Side-chain swaps in a nanobody against a DUF2442 protein

The target is a DUF2442 domain-containing protein from Ignavibacteriota.

Target sequence: MVFKIQNQIFNMSCVRYLLKVDSKDGKFFIGVFTNIDDKEFYFEYPTMQKRNDDWDRIDRELNPTFQFKDIAKS

Starting nanobody, numbered sequentially along the chain: QVQLQESGGGLVQAGGSLRLSCAASAALDDIDLTGWYRQAPGKERAAAAAAANDGSWFAADSVKGRFTISRDNAKNTVYLQMNSLKPEDTAVYYCAAIFLDEGPTRYWGQGTQVTVSS

Here is the predicted structure of the unmutated complex.
Amino acid sequence: MVFKIQNQIFNMSCVRYLLKVDSKDGKFFIGVFTNIDDKEFYFEYPTMQKRNDDWDRIDRELNPTFQFKDIAKS
Amino acid sequence: QVQLQESGGGLVQAGGSLRLSCAASAALDDIDLTGWYRQAPGKERAAAAAAANDGSWFAADSVKGRFTISRDNAKNTVYLQMNSLKPEDTAVYYCAAIFLDEGPTRYWGQGTQVTVSS
Repeated sequence: MVFKIQNQIFNMSCVRYLLKVDSKDGKFFIGVFTNIDDKEFYFEYPTMQKRNDDWDRIDRELNPTFQFKDIAKS
Repeated sequence: QVQLQESGGGLVQAGGSLRLSCAASAALDDIDLTGWYRQAPGKERAAAAAAANDGSWFAADSVKGRFTISRDNAKNTVYLQMNSLKPEDTAVYYCAAIFLDEGPTRYWGQGTQVTVSS
């Protein structure tokens, strides 16, 4: 199973976590954390709305079978 | 552009606890993500935990429930609380700072050794 984000394709077996990140300068990112050499990829969006739309699309496409988007809480 | 200094490593028995510290030369609010990576002998460096400025964070499945990341903005210091340590947690632990603006850039500390004996 694969998913696409912007111009990249990821095999879901390699994706550990996805994270929404707003930078300190107000830019909008999705971070993809993989289990291959623990490489991370960050995808910038021109607006919060475009970032959130893509996030919601990815969430819908990968739900409910995958448990990789959770942010840990203490 | 940022200097990171880890401390708090050492030798500990299995089941024990350690708290690692990472002092940053920049204000933590100026760093988009802070994290802890570890490298066991003969293995690739791997993320153990990371946190964003809004308090959200994640931990690798292998340490979830045992490791907690936290911060003290007044001291520009990030912490990794490690509980219920296992021999497989033996590694050099590195602090990382990630800046997302103008292309993602990651900075590393020198590392601190954690050794867990059975």

Every structure and effect described here comes from computation, with nothing measured in the lab.

The first variant was N53R, in CDR2, where the nanobody's Asn53 had no stable contact with the target. It outperformed the starting design in silico and became the template. Arg53 lay against the target's Ser23 and Lys24 and hydrogen-bonded to the Ser23 backbone, while the nanobody's Asp30 also settled against Lys24. The longer side chain probably bridged a gap that asparagine could not.

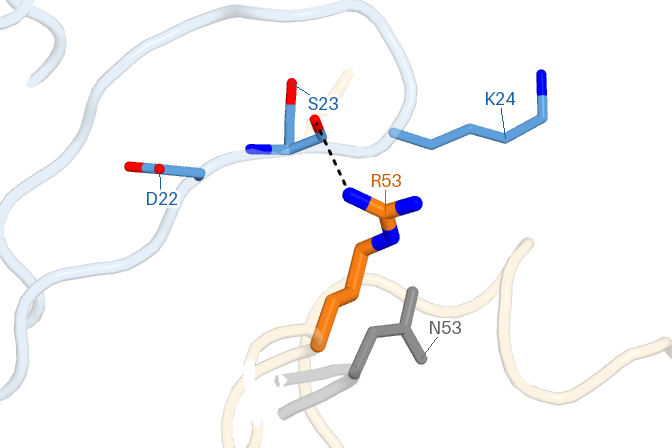
N53R beside target Asp22, Ser23 and Lys24, with the old side chain in gray, the new one in orange and the target's residues in blue. The close-ups each come from a single predicted structure, whose polar contacts are dashed; some don't hold up in repeat predictions, and the text doesn't count them.

R106H changed a CDR3 arginine that formed salt bridges with the target's Asp38 and Glu40 and a hydrogen bond to the Asp38 backbone. The swap was predicted to be tolerated, with no real gain, so the template stayed. His106 kept only a hydrogen bond to Glu40, which suggests that the salt bridges were not essential.

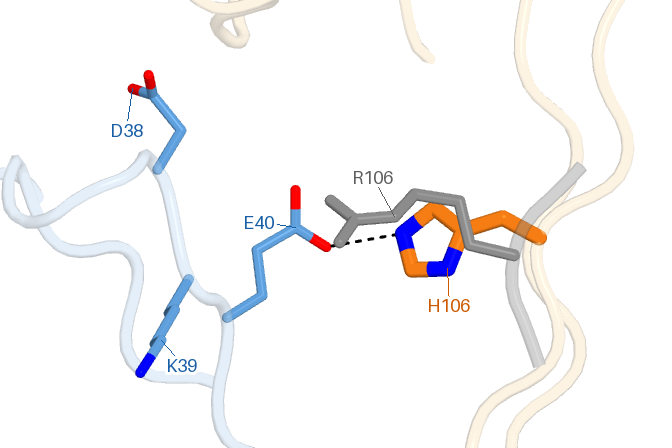
R106H with target Asp38, Lys39 and Glu40.

R53F replaced the arginine that touched the target's Ser23 and Lys24. This variant was a poorer predicted binder than the template. Phe53 still covered both residues but could not donate the hydrogen bond to the Ser23 backbone, so bulk alone was apparently not enough.

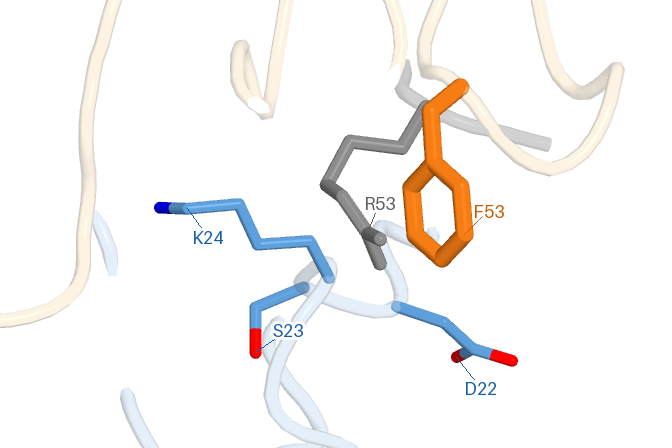
R53F with target Asp22, Ser23 and Lys24.

L100G removed a CDR3 side chain that nestled against the target's Val21, Phe29 and Tyr42. Predicted binding fell sharply, and the complex could no longer be modelled reliably. There were no new contacts to inspect, but glycine would plausibly leave that hydrophobic patch uncovered and make the loop floppier.

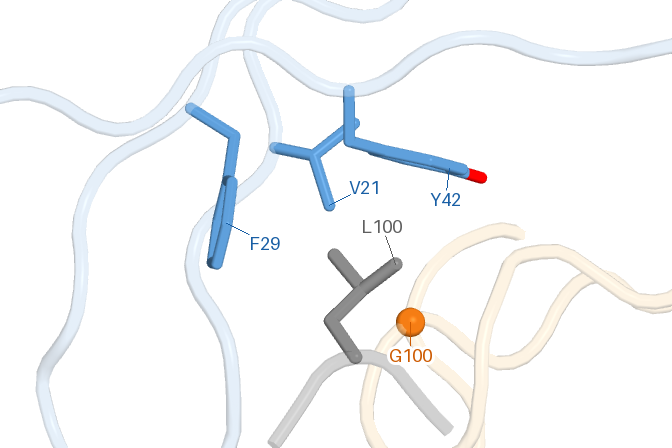
L100G with target Val21, Phe29 and Tyr42.

In CDR2, W57V shrank a tryptophan that rested on the target's Ala72 and shared a backbone hydrogen bond with it. The variant underperformed in silico. Val57 had no consistent contact, and the nanobody's Phe58 lost the target's Phe33 while its Ala60 and Asp61 lost Tyr17. The large ring may have helped position that whole stretch.

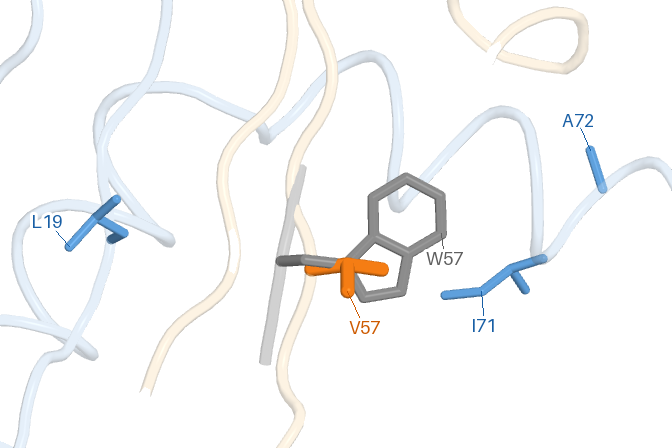
W57V with target Leu19, Ile71 and Ala72.

L100Y put an aromatic ring in place of the leucine that sat on the target's Val21, Phe29 and Tyr42. It was predicted to be severely damaging, and no trustworthy binding arrangement emerged. Together with the glycine result, this suggested a snug site that suited leucine's size and nonpolar character.

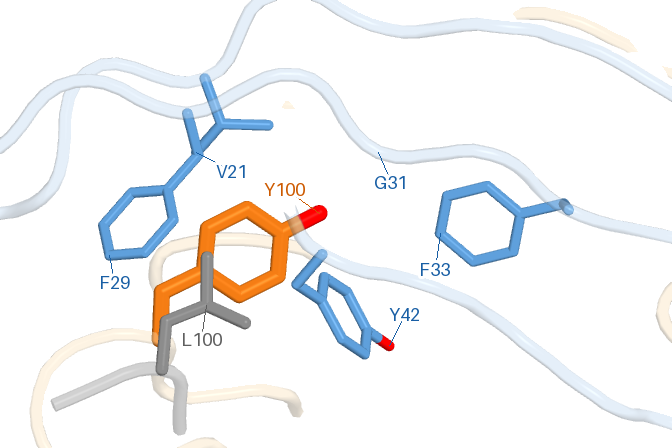
L100Y with target Val21, Phe29, Gly31, Phe33 and Tyr42.

R53S shortened the arginine that reached the target's Ser23 and Lys24. The swap was predicted to diminish binding. Ser53 merely grazed the target's Asp22, and the neighboring nanobody residue Asp54 came close to that same negative charge. Serine presumably lacked the reach to replace arginine's contacts.

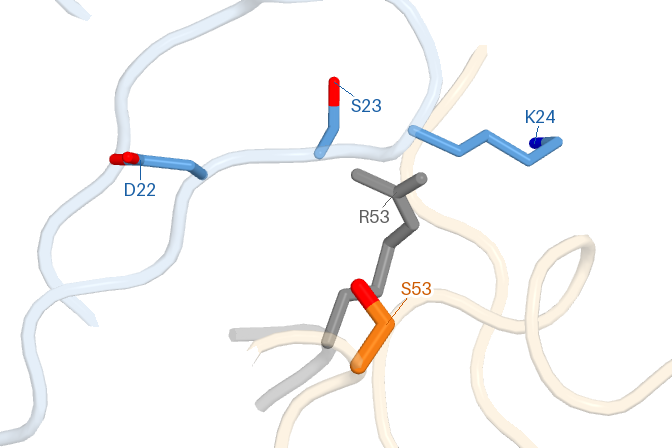
R53S with target Asp22, Ser23 and Lys24.

The next variant paired A50V in CDR2 with R106K in CDR3. Ala50 had no lasting contact, whereas Arg106 engaged the target's Asp38 and Glu40. The pair was predicted to boost binding, and both swaps entered the template. Val50 reached the target's Phe33, and Lys106 kept the Glu40 salt bridge and the hydrogen bond to the Asp38 backbone. In the nanobody framework, Arg45 gained a backbone hydrogen bond with Asp38. Added hydrophobic contact is a reasonable explanation, but neither swap was tested alone.

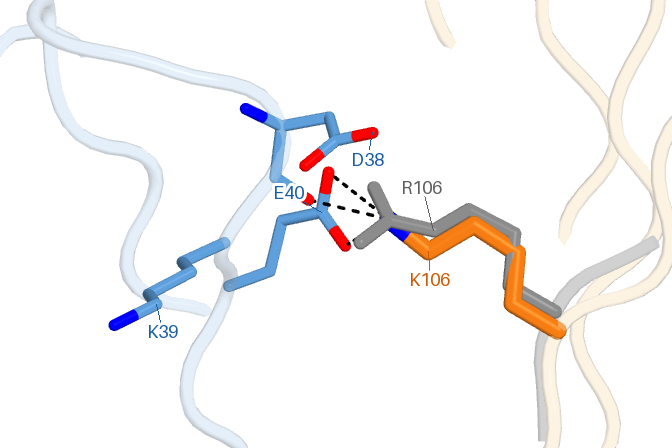
R106K with target Asp38, Lys39 and Glu40.

D54N and P104A also came together. Asp54 in CDR2 had no regular partner, and Pro104 in CDR3 leaned on the target's Tyr42. The variant performed about as well as the template in silico and was not kept. Asn54 touched the target's Val21 and Asp22 and hydrogen-bonded to the backbone at Lys20 and Asp22, while Ala104 still met Tyr42. Either the new contacts added little or the two swaps offset each other.

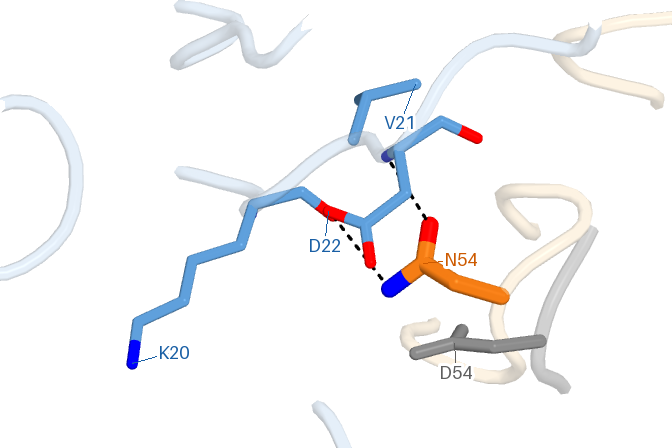
D54N with target Lys20, Val21 and Asp22.

R53Q with K106N neutralized two basic residues, the first lying on the target's Ser23 and Lys24, the second bound to Asp38 and Glu40. The result was a much poorer predicted binder. Gln53 only brushed Lys24, and Asn106 retained just a hydrogen bond to Glu40. The nanobody's Arg45 and Trp108 also lost contacts with Asp38. Weakening two sites at once probably explained the drop, though their shares could not be separated.

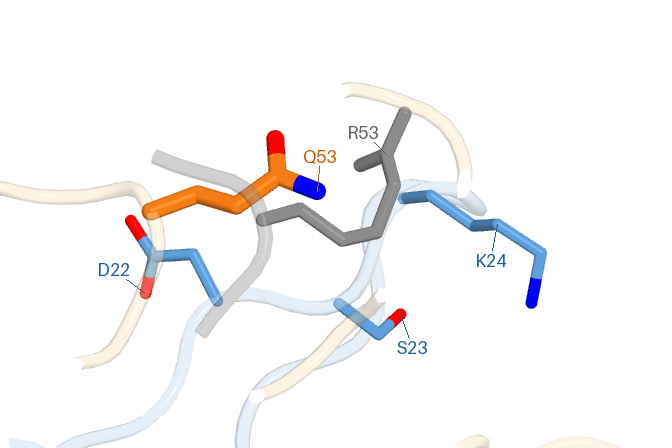
R53Q with target Asp22, Ser23 and Lys24.

W57V was then tried on the updated template, where Trp57 only skimmed the target's Leu19, Asp70, Ile71 and Ala72. Once again it was predicted to diminish binding. Residue 57 gained a backbone hydrogen bond to the target's Tyr17, while the nanobody's Asp61 lost its own. Tryptophan seemed to matter more than its light contacts implied.

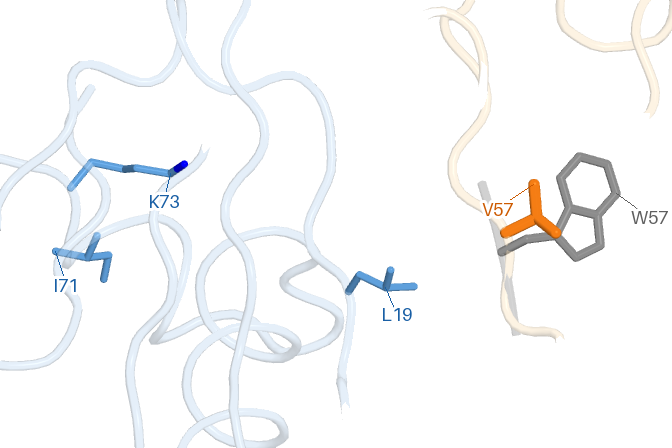
W57V with target Leu19, Ile71 and Lys73.

L33I altered a CDR1 leucine that sat against the target's Val21 and Tyr42. This swap was predicted to be advantageous and joined the template. Ile33 touched the same two residues, so the contacts did not explain the gain. Branching nearer the backbone may have improved the fit or steadied the chain.

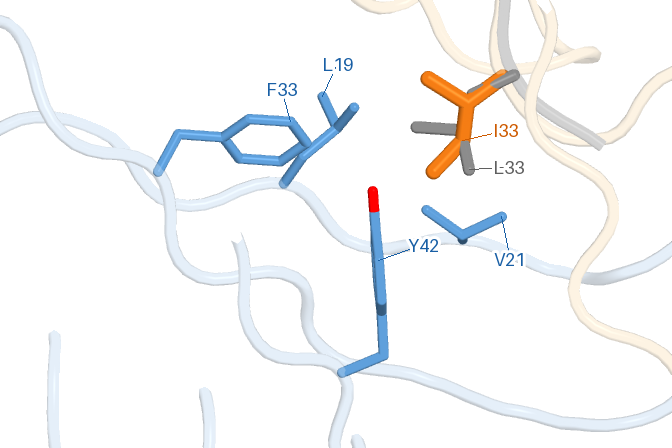
L33I with target Leu19, Val21, Phe33 and Tyr42.

W57T replaced the CDR2 tryptophan, by now only in marginal contact with the target's Leu19. The variant underperformed badly in silico. Thr57 found no stable partner, and the nanobody's Ala46, Ala52 and Phe58 came away from the target's Asp37, Leu19 and Phe33, respectively. As with valine, the effects spread beyond the swap, consistent with a supporting role for the ring.

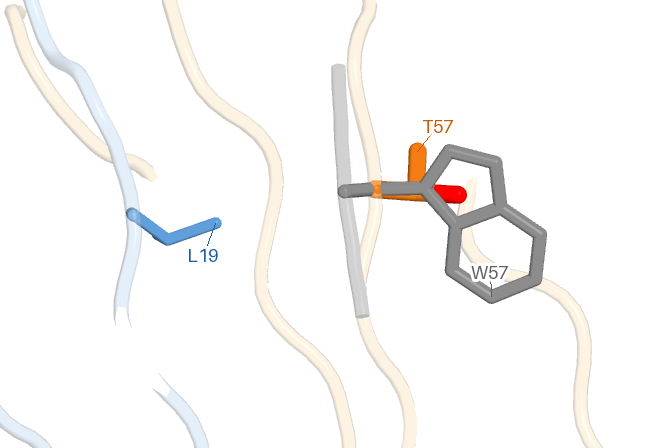
W57T with target Leu19.

D29S changed a CDR1 aspartate that hardly touched the target's Lys24. Predicted binding was essentially unchanged, and the template was retained. Ser29 was just as peripheral, and although the nanobody's Arg53 lost a hydrogen bond to the target's Asp22 backbone, the charge at position 29 appeared to contribute little.

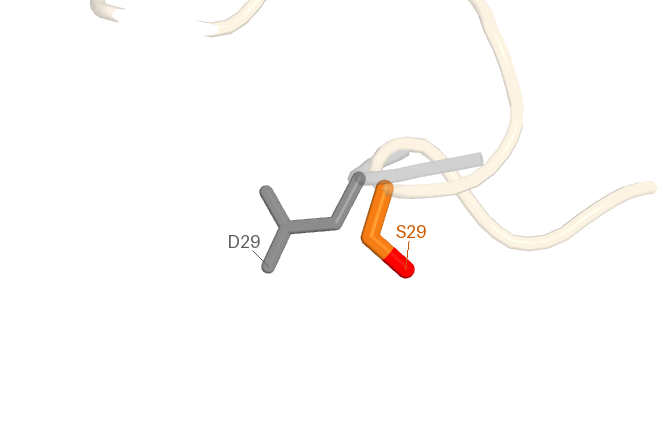
D29S, with no target residue near enough to be drawn.

Also in CDR1, D32T replaced an aspartate that lay against the target's Ser23 and hydrogen-bonded to the Lys24 backbone. It was predicted to be damaging. Thr32 touched Val21 and Ser23 but lacked that bond. In CDR3, Leu100 lost the target's Val21, and Asp101 traded its Lys24 salt bridge for backbone hydrogen bonds. Aspartate probably held this target loop in a position that suited both CDRs.

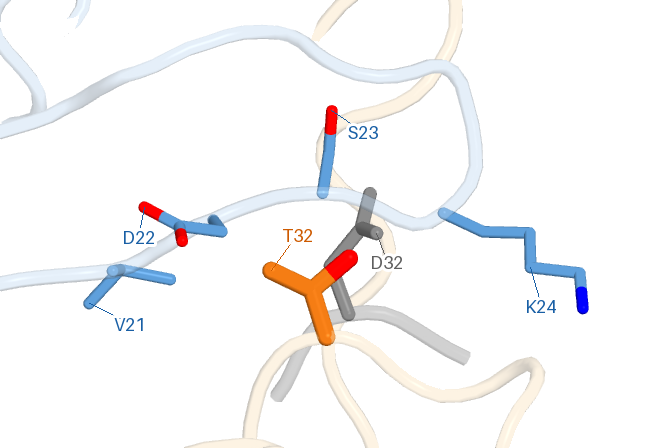
D32T with target Val21, Asp22, Ser23 and Lys24.

A59W enlarged a CDR2 alanine that just reached the target's Tyr17. The swap was predicted to diminish binding greatly. Trp59 met the target's Asp70, but the nanobody's Glu44 and Ala46 lost Asp37, and its Ala52 lost Leu19. The bulky ring may have pushed the surfaces apart.

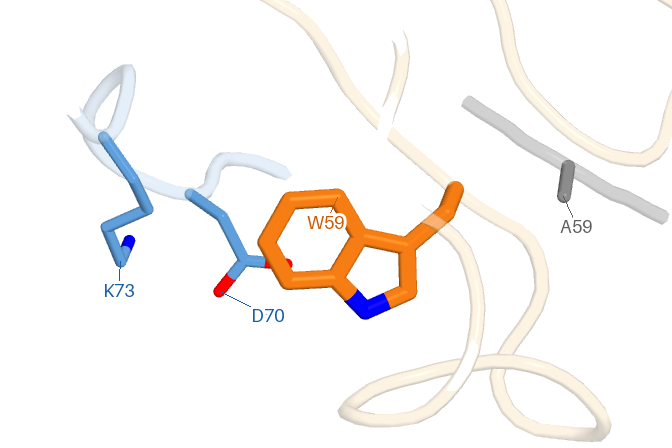
A59W with target Asp70 and Lys73.

Next door, F58W enlarged the ring that lay against the target's Tyr17 and Phe33. This was a far poorer predicted binder. Trp58 contacted the target's Arg16 and Tyr17 instead, and the nanobody shifted on the surface, its Val50 moving from Phe33 to Tyr17. Tryptophan was likely too large for phenylalanine's spot.

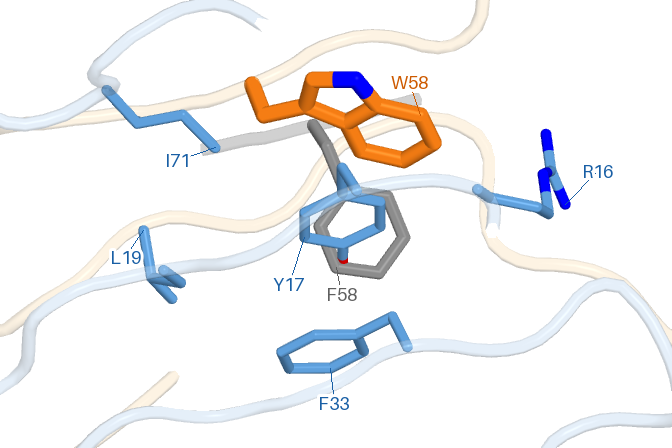
F58W with target Arg16, Tyr17, Leu19, Phe33 and Ile71.

D30W and D32T were combined in CDR1, where Asp30 touched the target's Lys24 and Asp32 held Ser23 and the Lys24 backbone. The variant fell well short of the template in silico. Trp30 still touched Lys24, but Thr32 again lacked the backbone bond, and the nanobody again lost Leu100's contact with Val21 and Asp101's salt bridge. Since D32T alone had cost less, the tryptophan probably added to the harm in this pairing.

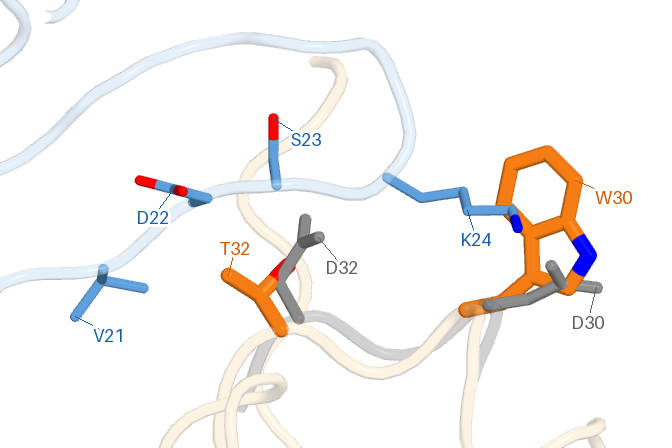
D30W and D32T with target Val21, Asp22, Ser23 and Lys24.

D32S with F58N changed both the aspartate bonded to the target's Lys24 backbone and the phenylalanine spanning its Tyr17 and Phe33. Together they were predicted to be highly damaging. Ser32 only grazed the target. Asn58 kept Tyr17 and hydrogen-bonded to the target backbone at Leu18 and Phe68, but no longer reached Phe33. Those polar bonds apparently could not make up for the combined losses.

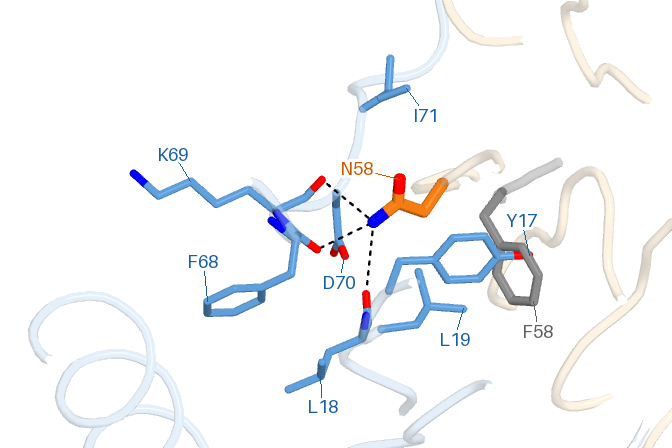
F58N with target Tyr17, Leu18, Leu19, Phe68, Lys69, Asp70 and Ile71.

The best design overall carried L33I, A50V, N53R and R106K. It was a far better predicted binder than the starting nanobody, with a confidently modelled interface.

Final sequence: QVQLQESGGGLVQAGGSLRLSCAASAALDDIDITGWYRQAPGKERAAAAVAARDGSWFAADSVKGRFTISRDNAKNTVYLQMNSLKPEDTAVYYCAAIFLDEGPTKYWGQGTQVTVSS

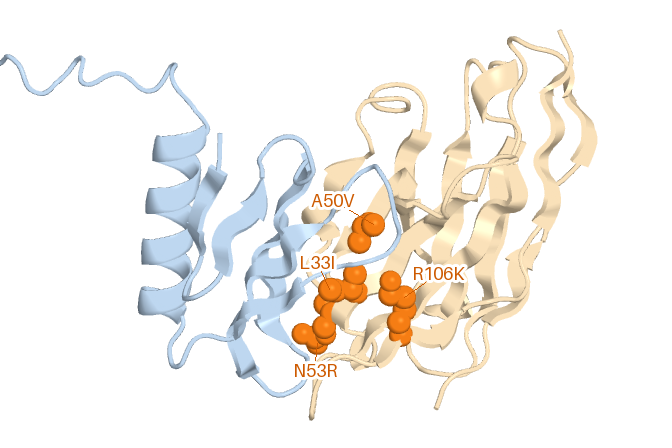
The whole final complex, with the target in pale blue, the nanobody in pale orange and the side chains that differ from the start as orange spheres.

Against this target, the predictions favored closely fitting hydrophobic side chains on the strands. The nanobody's Leu100 and Ile33 covered the patch around the target's Val21 and Tyr42, while its Phe58 spanned Tyr17 and Phe33. Val50 also met Phe33, though its benefit was seen only alongside R106K.

At the edges, the predictions favored polar partners. The target's Ser23 and Lys24 were best served by a long hydrogen-bond donor, Arg53, and by Asp32 bonding to the backbone. The target's Glu40 paired with the nanobody's Lys106, although histidine had matched arginine at that position, so a positive charge was not clearly required.

The swaps to avoid, by these predictions, were glycine or tyrosine at nanobody position 100, tryptophan at 58 or 59, and replacements for Arg53 or Asp32 that gave up their hydrogen bonds to the target backbone. Shrinking Trp57 was also disfavored every time, however little of the target it appeared to touch.